# Editing a minibinder against a GreA/GreB family elongation factor

The starting design is a 64-residue minibinder whose three helices and adjoining loops rest against a GreA/GreB family elongation factor from Paenibacillus.

Target sequence, possibly a single domain of the protein: MNRSLDASIATSLIEQLVFFDEQRQSLLERFYPDHHRDRRRIEQLMNRYRNRLEQIIAGNNTNTLEHTVLIGSYVKVRNEEDGTMESYCLVLPDDANMEEHCISFLSPIGQELLLSDKGQTITVQTPAGSYQLIVAEIDFHLPA

Starting binder: DPGEALVAFLFRRLRRRSGLSEREAYRIAAEIAVHLLFPPGSPNPEGQELLRRLIEEFERRAAR

Backbone model:
Amino acid sequence: MNRSLDASIATSLIEQLVFFDEQRQSLLERFYPDHHRDRRRIEQLMNRYRNRLEQIIAGNNTNTLEHTVLIGSYVKVRNEEDGTMESYCLVLPDDANMEEHCISFLSPIGQELLLSDKGQTITVQTPAGSYQLIVAEIDFHLPA
Amino acid sequence: DPGEALVAFLFRRLRRRSGLSEREAYRIAAEIAVHLLFPPGSPNPEGQELLRRLIEEFERRAAR
Repeated sequence: MNRSLDASIATSLIEQLVFFDEQRQSLLERFYPDHHRDRRRIEQLMNRYRNRLEQIIAGNNTNTLEHTVLIGSYVKVRNEEDGTMESYCLVLPDDANMEEHCISFLSPIGQELLLSDKGQTITVQTPAGSYQLIVAEIDFHLPA
Repeated sequence: DPGEALVAFLFRRLRRRSGLSEREAYRIAAEIAVHLLFPPGSPNPEGQELLRRLIEEFERRAAR
């Protein structure tokens, strides 16, 4: 049905590109300053995300929106150990809202979810050990 | 409730480890869950409120 990107969706993704071009350094200094052990990993994640956005926009098709987690995605995950389900909406840091289950892409869980594919297993590291979540469903929603 | 499934999973895993009371295991599980759901850095008032709510809910149920 909708094989090409909706103009509204394309505009939203382009706005994300502009956001990263303008705010990348500010986000790094705010959350992952120099010497933070994860700074290089987060820099690489942001670069990969920006590059993927360019590919999605250039490809002009919507199939990726159902298969890959982006900022703006609503994601259902299943805990591999006990089968329980959780839902998250991935957002920019200033849009986080736990009442709506919206977590920043810079949170530990958000980092692992970003750019994961439907059906992929992600591993979350914790002081209580690591655990695995399976990305079960992905829906992309325009920001309000 | 936000984070409820994550806290429950961590709580059950921590309860399998010896040496922790039910209250201790839940508090640690809630603290880990809040850590996983928010970016690093202080202050984190939204995370502290979520932690407070999770602990209050646990204490309310335990009082029965």

Every structure and binding effect described here is a computational prediction, not a measurement.

On the binder's first helix, F9 lies against target N79, E81 and Y131, while R12, R13 and R16 form salt bridges with the target's acidic E81 and D82. On the second helix, L36 sits among target P108, I109, V124 and T126, and in the following loop P39 meets target F31, S104 and L106. Binder P2, L37, F38 and L50 gather around target M98.

Each variant is made from the best design so far, called the template, and compared with it. Edits always refer to binder residues.

## 1. P39->T

With P39->T, the variant is predicted to bind far worse. The loop proline rests against target F31, S104 and L106, but the threonine variant cannot be placed reliably on the target. Proline offers a nonpolar ring and restrains the backbone, so a more polar, less constrained threonine may sacrifice both fit and loop shape. The starting design remains the template.

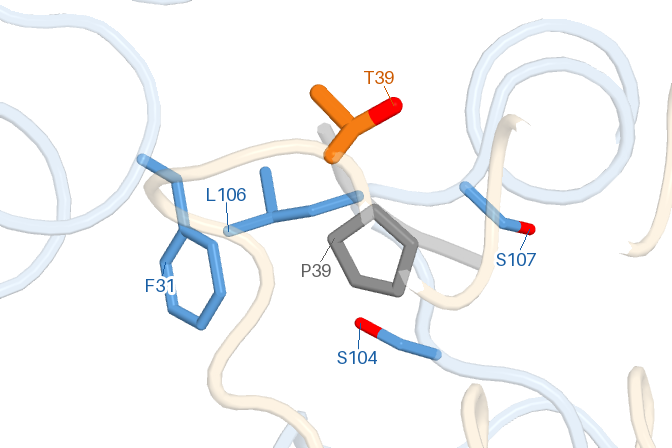
P39->T is overlaid on the template's pose near target F31, S104 and L106, with the old side chain gray, the new one orange and target residues blue. These views use one predicted model apiece and draw its polar contacts as dashes; some don't hold up in repeat predictions, and the text doesn't count them.

## 2. A5->V, L36->I, L37->R

Together, A5->V, L36->I and L37->R rank far lower. In the template, first-helix A5 touches target E86, L36 occupies the patch around target I109, and L37 meets target Y88 and M98. The variant has no dependable binding geometry. Arginine brings charge to a largely nonpolar contact, and the beta-branched valine and isoleucine suit helices less well, but these possible causes cannot be separated.

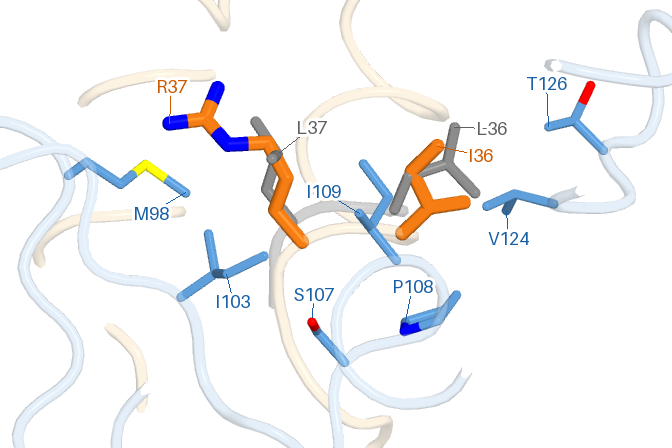
L36->I and L37->R are shown with target M98, P108, I109 and V124.

## 3. P2->K, F9->L, L37->E

The variant carrying P2->K, F9->L and L37->E is a much poorer predicted binder. Near the binder's N-terminus, P2 originally touches target M98 and H101, while F9 covers target Y131 and L37 meets target Y88 and M98. The new contacts are too uncertain to describe. Placing charged side chains around the methionine could be costly, as could removing the aromatic ring.

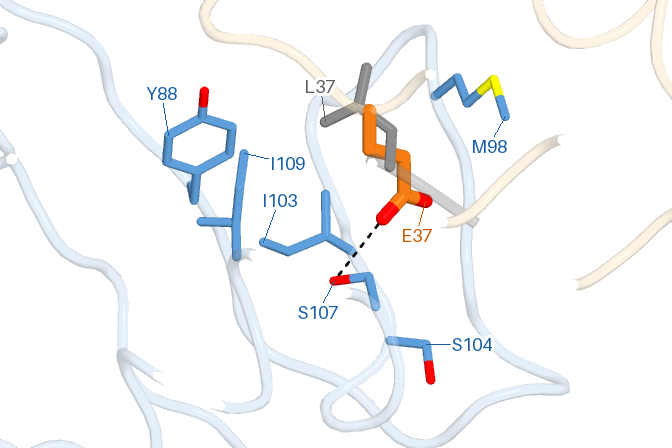
L37->E appears beside target Y88, M98 and I103.

## 4. F9->Y, R17->K, L37->E

Predicted binding is far worse with F9->Y, R17->K and L37->E. Tyrosine adds a hydroxyl to the ring beside target N79 and E81, and lysine replaces a first-helix arginine that hydrogen-bonds to the backbone of target A128. No trustworthy placement emerges. The recurrence of L37->E suggests that charge is unwelcome near target Y88, though that edit is not tested alone.

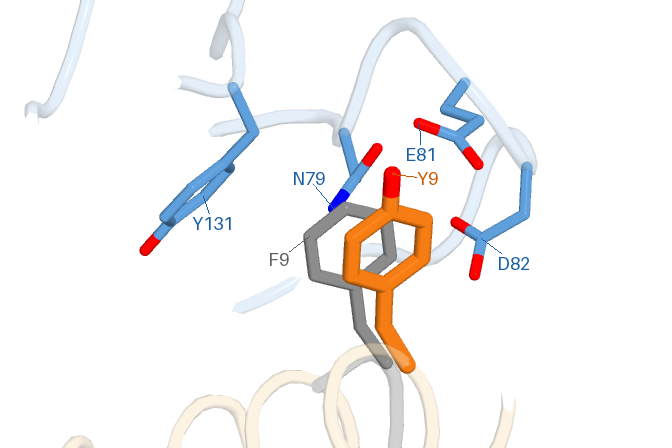
F9->Y is superimposed on the template's pose beside target N79, E81, D82 and Y131.

## 5. L36->W

On its own, L36->W ranks far lower. Tryptophan touches the same target residues as leucine, P108, I109, V124 and T126, and keeps the backbone hydrogen bond with I109. Elsewhere, binder R13 loses its hydrogen bond to target A128, and binder L50 leaves target M98. The bulky ring probably fits only by shifting the binder, so an unchanged set of neighbours need not mean an equally good fit.

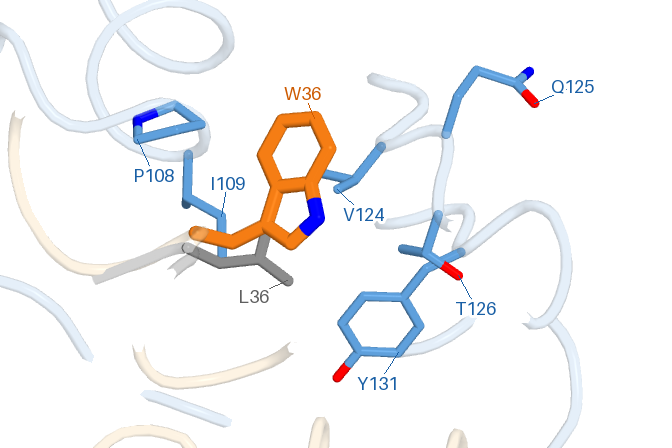
L36->W is shown among target P108, I109, V124 and T126.

## 6. F9->S, R16->K, F38->V

Combining F9->S, R16->K and F38->V gives a poorer predicted binder. Serine still touches target Y131 and forms hydrogen bonds to target N79, D82 and T84. Lysine does not maintain the arginine's salt bridge with target E81, and in the loop, valine only grazes target M98 where phenylalanine lay against it. The new hydrogen bonds apparently do not repay the combined losses, perhaps because water already satisfies such polar groups.

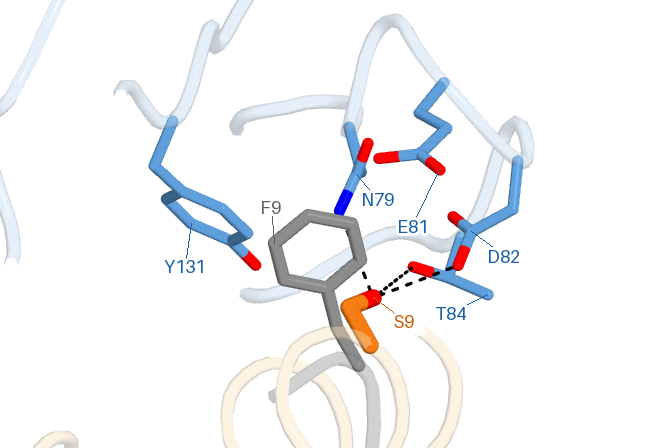
F9->S is drawn with target N79, D82, T84 and Y131.

## 7. R12->Q, L36->R, L37->F

The edits R12->Q, L36->R and L37->F yield a variant that ranks far lower. Glutamine removes the charge that pairs with target D82, and phenylalanine enlarges the side chain facing target Y88 and M98. Arginine at position 36 would bring a charge against nonpolar target I109 and V124. That is a plausible liability, but the modelled complex is too uncertain to confirm it.

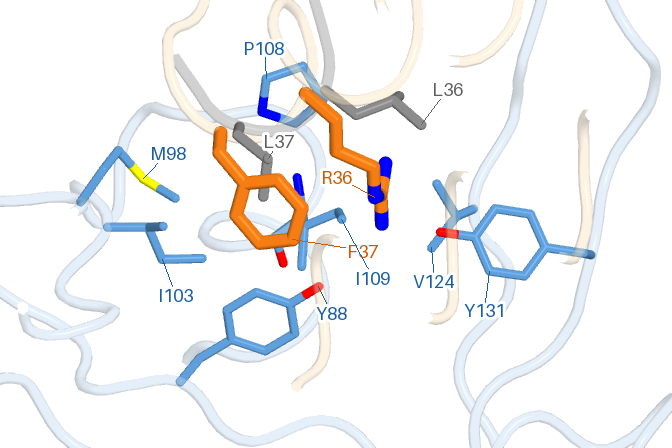
L36->R and L37->F are laid onto the template's pose near target Y88, M98, I109 and V124.

## 8. F9->M, R13->E, R16->Y

With F9->M, R13->E and R16->Y, the design is predicted to bind much worse. Methionine retains contact with target Y131 but gives up N79 and E81. Both replaced arginines had formed salt bridges with target E81; now tyrosine finds no lasting partner, and glutamate puts a negative charge close to that acid. Repulsion likely contributes, although its share is unknown.

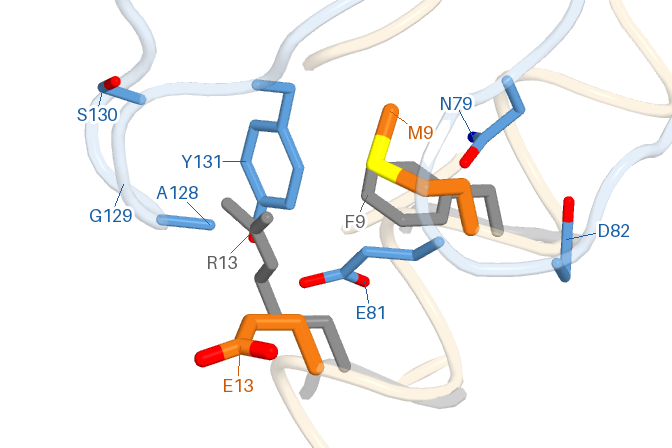
R13->E and F9->M appear with target N79, E81, A128 and Y131.

## 9. N44->D

The single edit N44->D ranks lower. Neither residue makes a persistent target contact from this loop position. Even so, binder F9 loses touch with target N79, and binder L37 with target M98. An indirect effect of the added charge is possible, but the contacts do not clearly explain the result.

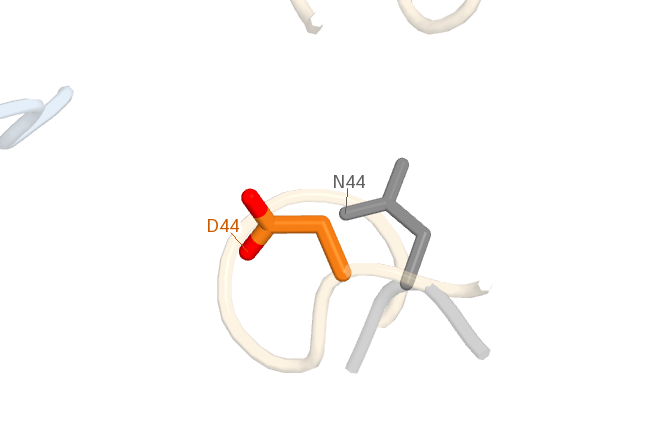
N44->D is shown with no target residue near enough to draw.

## 10. P39->L

P39->L makes a far poorer predicted binder. Leucine keeps the proline's contacts with target F31, S104 and L106 and also reaches P93. Binder G3 gains a backbone hydrogen bond to target E86, while binder L37 parts from target M98. Since both polar threonine and nonpolar leucine fare badly here, proline's compact shape and backbone restraint probably matter more than extra contact.

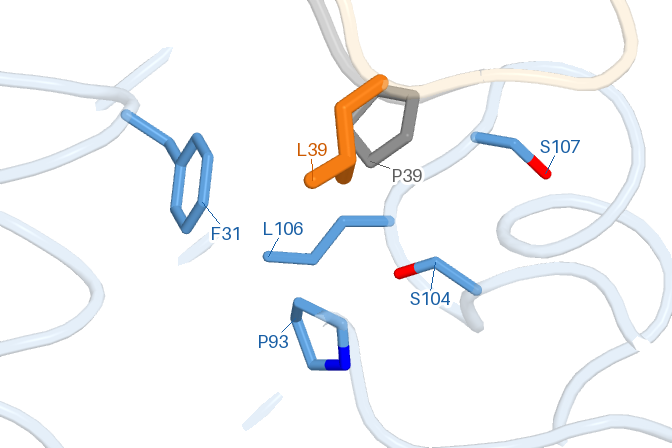
P39->L is shown beside target F31, P93, S104 and L106.

## 11. F9->L

Carrying only F9->L, the variant is predicted to bind worse. Leucine still meets target E81 and Y131 but no longer reaches N79, and binder R13 loses its hydrogen bond to target A128. A broad, flat ring seems to cover these target residues better than a smaller, branched side chain.

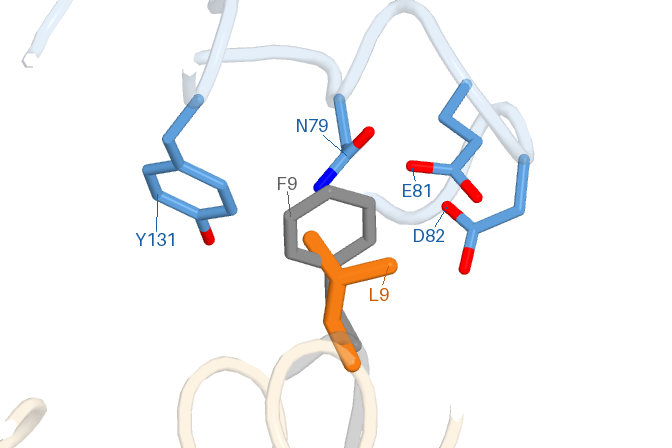
F9->L is drawn next to target N79, E81, D82 and Y131.

## 12. F9->L, L14->S, L36->A

The combination of F9->L, L14->S and L36->A ranks far lower. Each edit removes nonpolar surface, from beside target Y131, A128 and I109 respectively, and the variant has no reliable docked position. F9->L alone carries a milder penalty, so trimming first-helix L14, second-helix L36 or both probably adds to the cost.

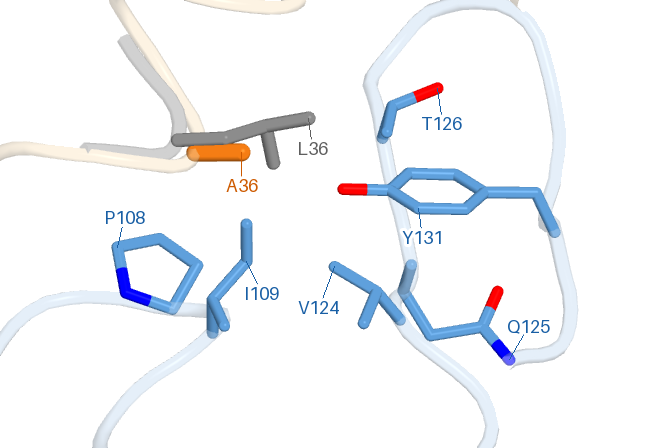
L36->A appears among target P108, I109, V124 and T126.

## 13. R17->L, I32->R, F38->E

A much poorer predicted binder results from R17->L, I32->R and F38->E. Leucine's side chain cannot reproduce the arginine's hydrogen bond to target A128. Charges also replace second-helix I32, which lies against target T126 and P127, and F38, which meets target M98. Where the variant would sit is unclear, and any of these edits could be responsible. The template is still the starting design.

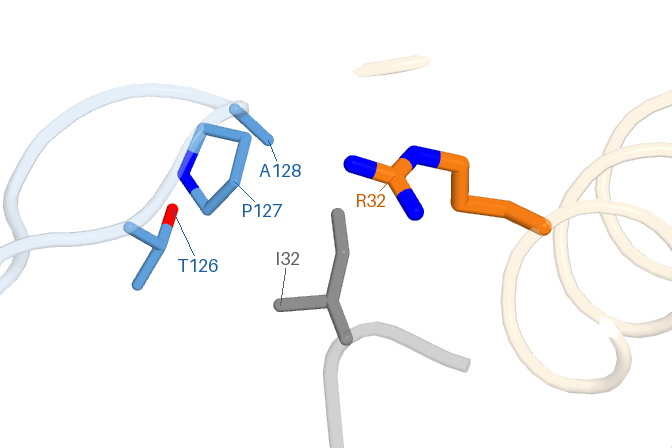
I32->R is overlaid on the template's pose beside target T126, P127 and A128.

## 14. P2->F

With P2->F, the variant is predicted to bind better. Phenylalanine keeps the proline's contacts with target M98 and H101 and extends to Y88 and I103 on the target's strands. Target M98 also gains binder E49 as a neighbour while losing binder L37. The larger ring appears to cover aromatic and nonpolar surface that proline cannot reach. This variant becomes the template.

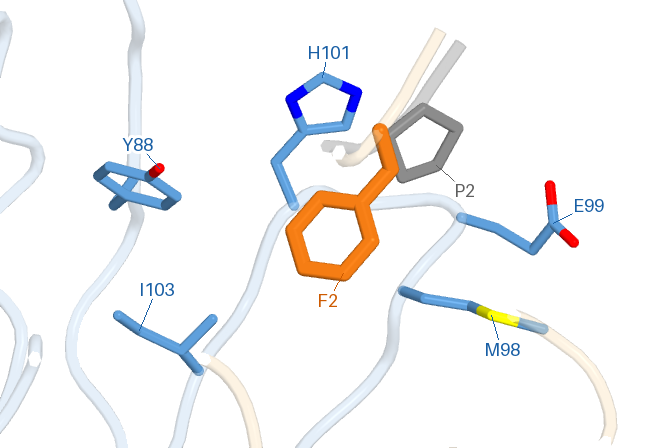
P2->F is shown with target Y88, M98, H101 and I103.

## 15. L6->I, L10->F, E46->Q

Adding L6->I, L10->F and E46->Q gives a variant that ranks higher. In the first helix, L10 only brushes target T126 and A128, whereas phenylalanine settles against both and against Y131. Isoleucine at position 6 keeps contact with target Y131 but lacks the earlier backbone hydrogen bond to target E86. In the third helix, E46 skims target A96 and M98, while glutamine hydrogen-bonds to their backbone.

Fuller aromatic packing may help, as may a neutral amide that can donate hydrogen bonds as well as accept them, but no edit can be credited alone. The gain comes despite losing the salt bridge from binder R16 to target E81, and the contacts of binder L14 and I32 with target A128 and P127, respectively. All three edits join F2 in the template.

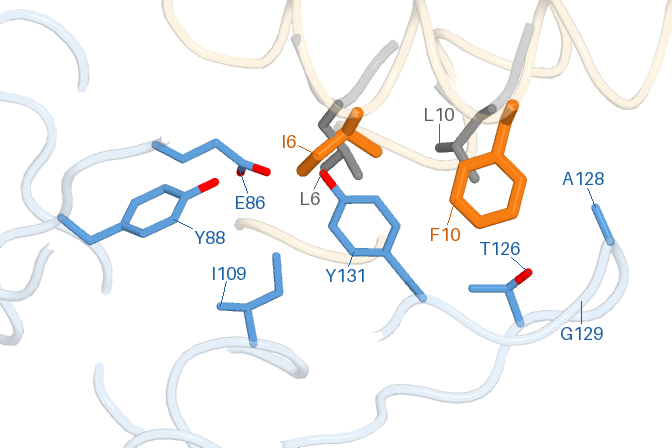
L6->I and L10->F are drawn with target E86, T126, A128 and Y131.

## 16. L36->S, P39->S, P40->M

The variant with L36->S, P39->S and P40->M is predicted to bind far worse. Binder S36 still touches target I109 and keeps their backbone hydrogen bond, but loses the leucine's contacts with target V124, T126 and Y131. Binder S39 retains target F31 and L106 while losing S104 and S107, and methionine gives up the contact of loop P40 with target Y32. New contacts from binder F10 and L37 to target G129 and I109 apparently cannot offset thinner packing and a presumably looser loop. The template is unchanged.

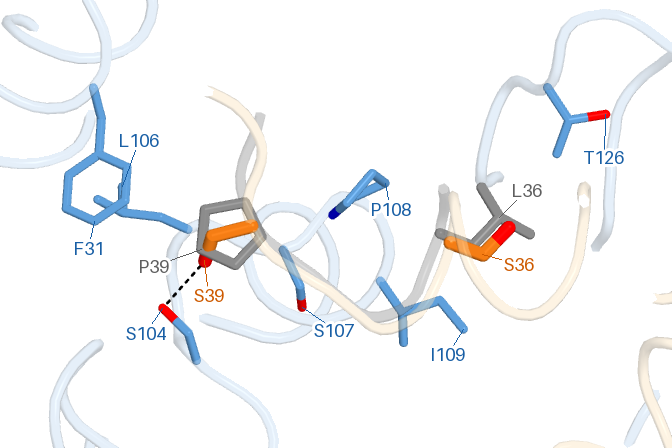
L36->S and P39->S appear with target F31, L106, I109 and T126.

## The final design

The best design overall is variant 15, which carries P2->F, L6->I, L10->F and E46->Q. It ranks higher than the starting design, and its interface is modelled with confidence.

Final binder: DFGEAIVAFFFRRLRRRSGLSEREAYRIAAEIAVHLLFPPGSPNPQGQELLRRLIEEFERRAAR

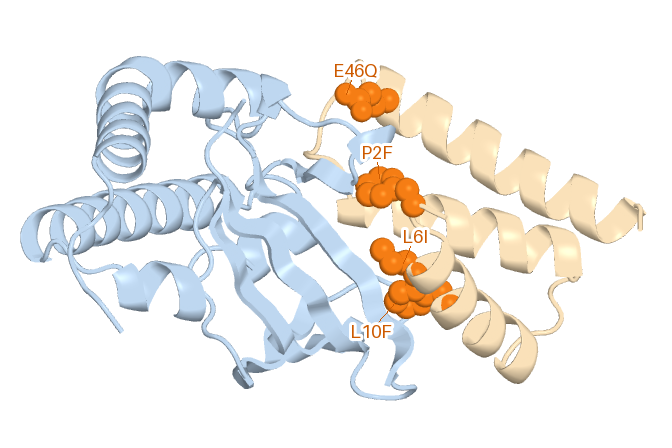
The final complex shows the target in pale blue and the binder in pale orange, with side chains that differ from the start as orange spheres.

## What this target wants from a binder

The predictions favor a leucine at binder position 36, against target I109, V124 and T126, and a proline at position 39, against target F31 and L106. They also favor phenylalanine at position 2, reaching target Y88 and I103, and at position 9, spanning target N79, E81 and Y131. Single edits support each of these choices over the alternatives tried.

Combined edits give less direct support for phenylalanine at binder position 10 alongside isoleucine at 6, and for glutamine at 46, facing the backbone of target A96 and M98. The best design also keeps nonpolar I32 and L37, and pairs its R12, R13 and R53 with target D82, E81 and E99, respectively.

The predictions argue against replacing binder P39, enlarging L36 to tryptophan, shrinking F9 or placing aspartate at 44. More tentatively, they disfavor very small residues at binder position 36, an acid facing target E81, and charges at binder positions 32, 36, 37 and 38. Added bulk seems to pay where it reaches uncovered target surface, and to cost where the existing side chain already fits.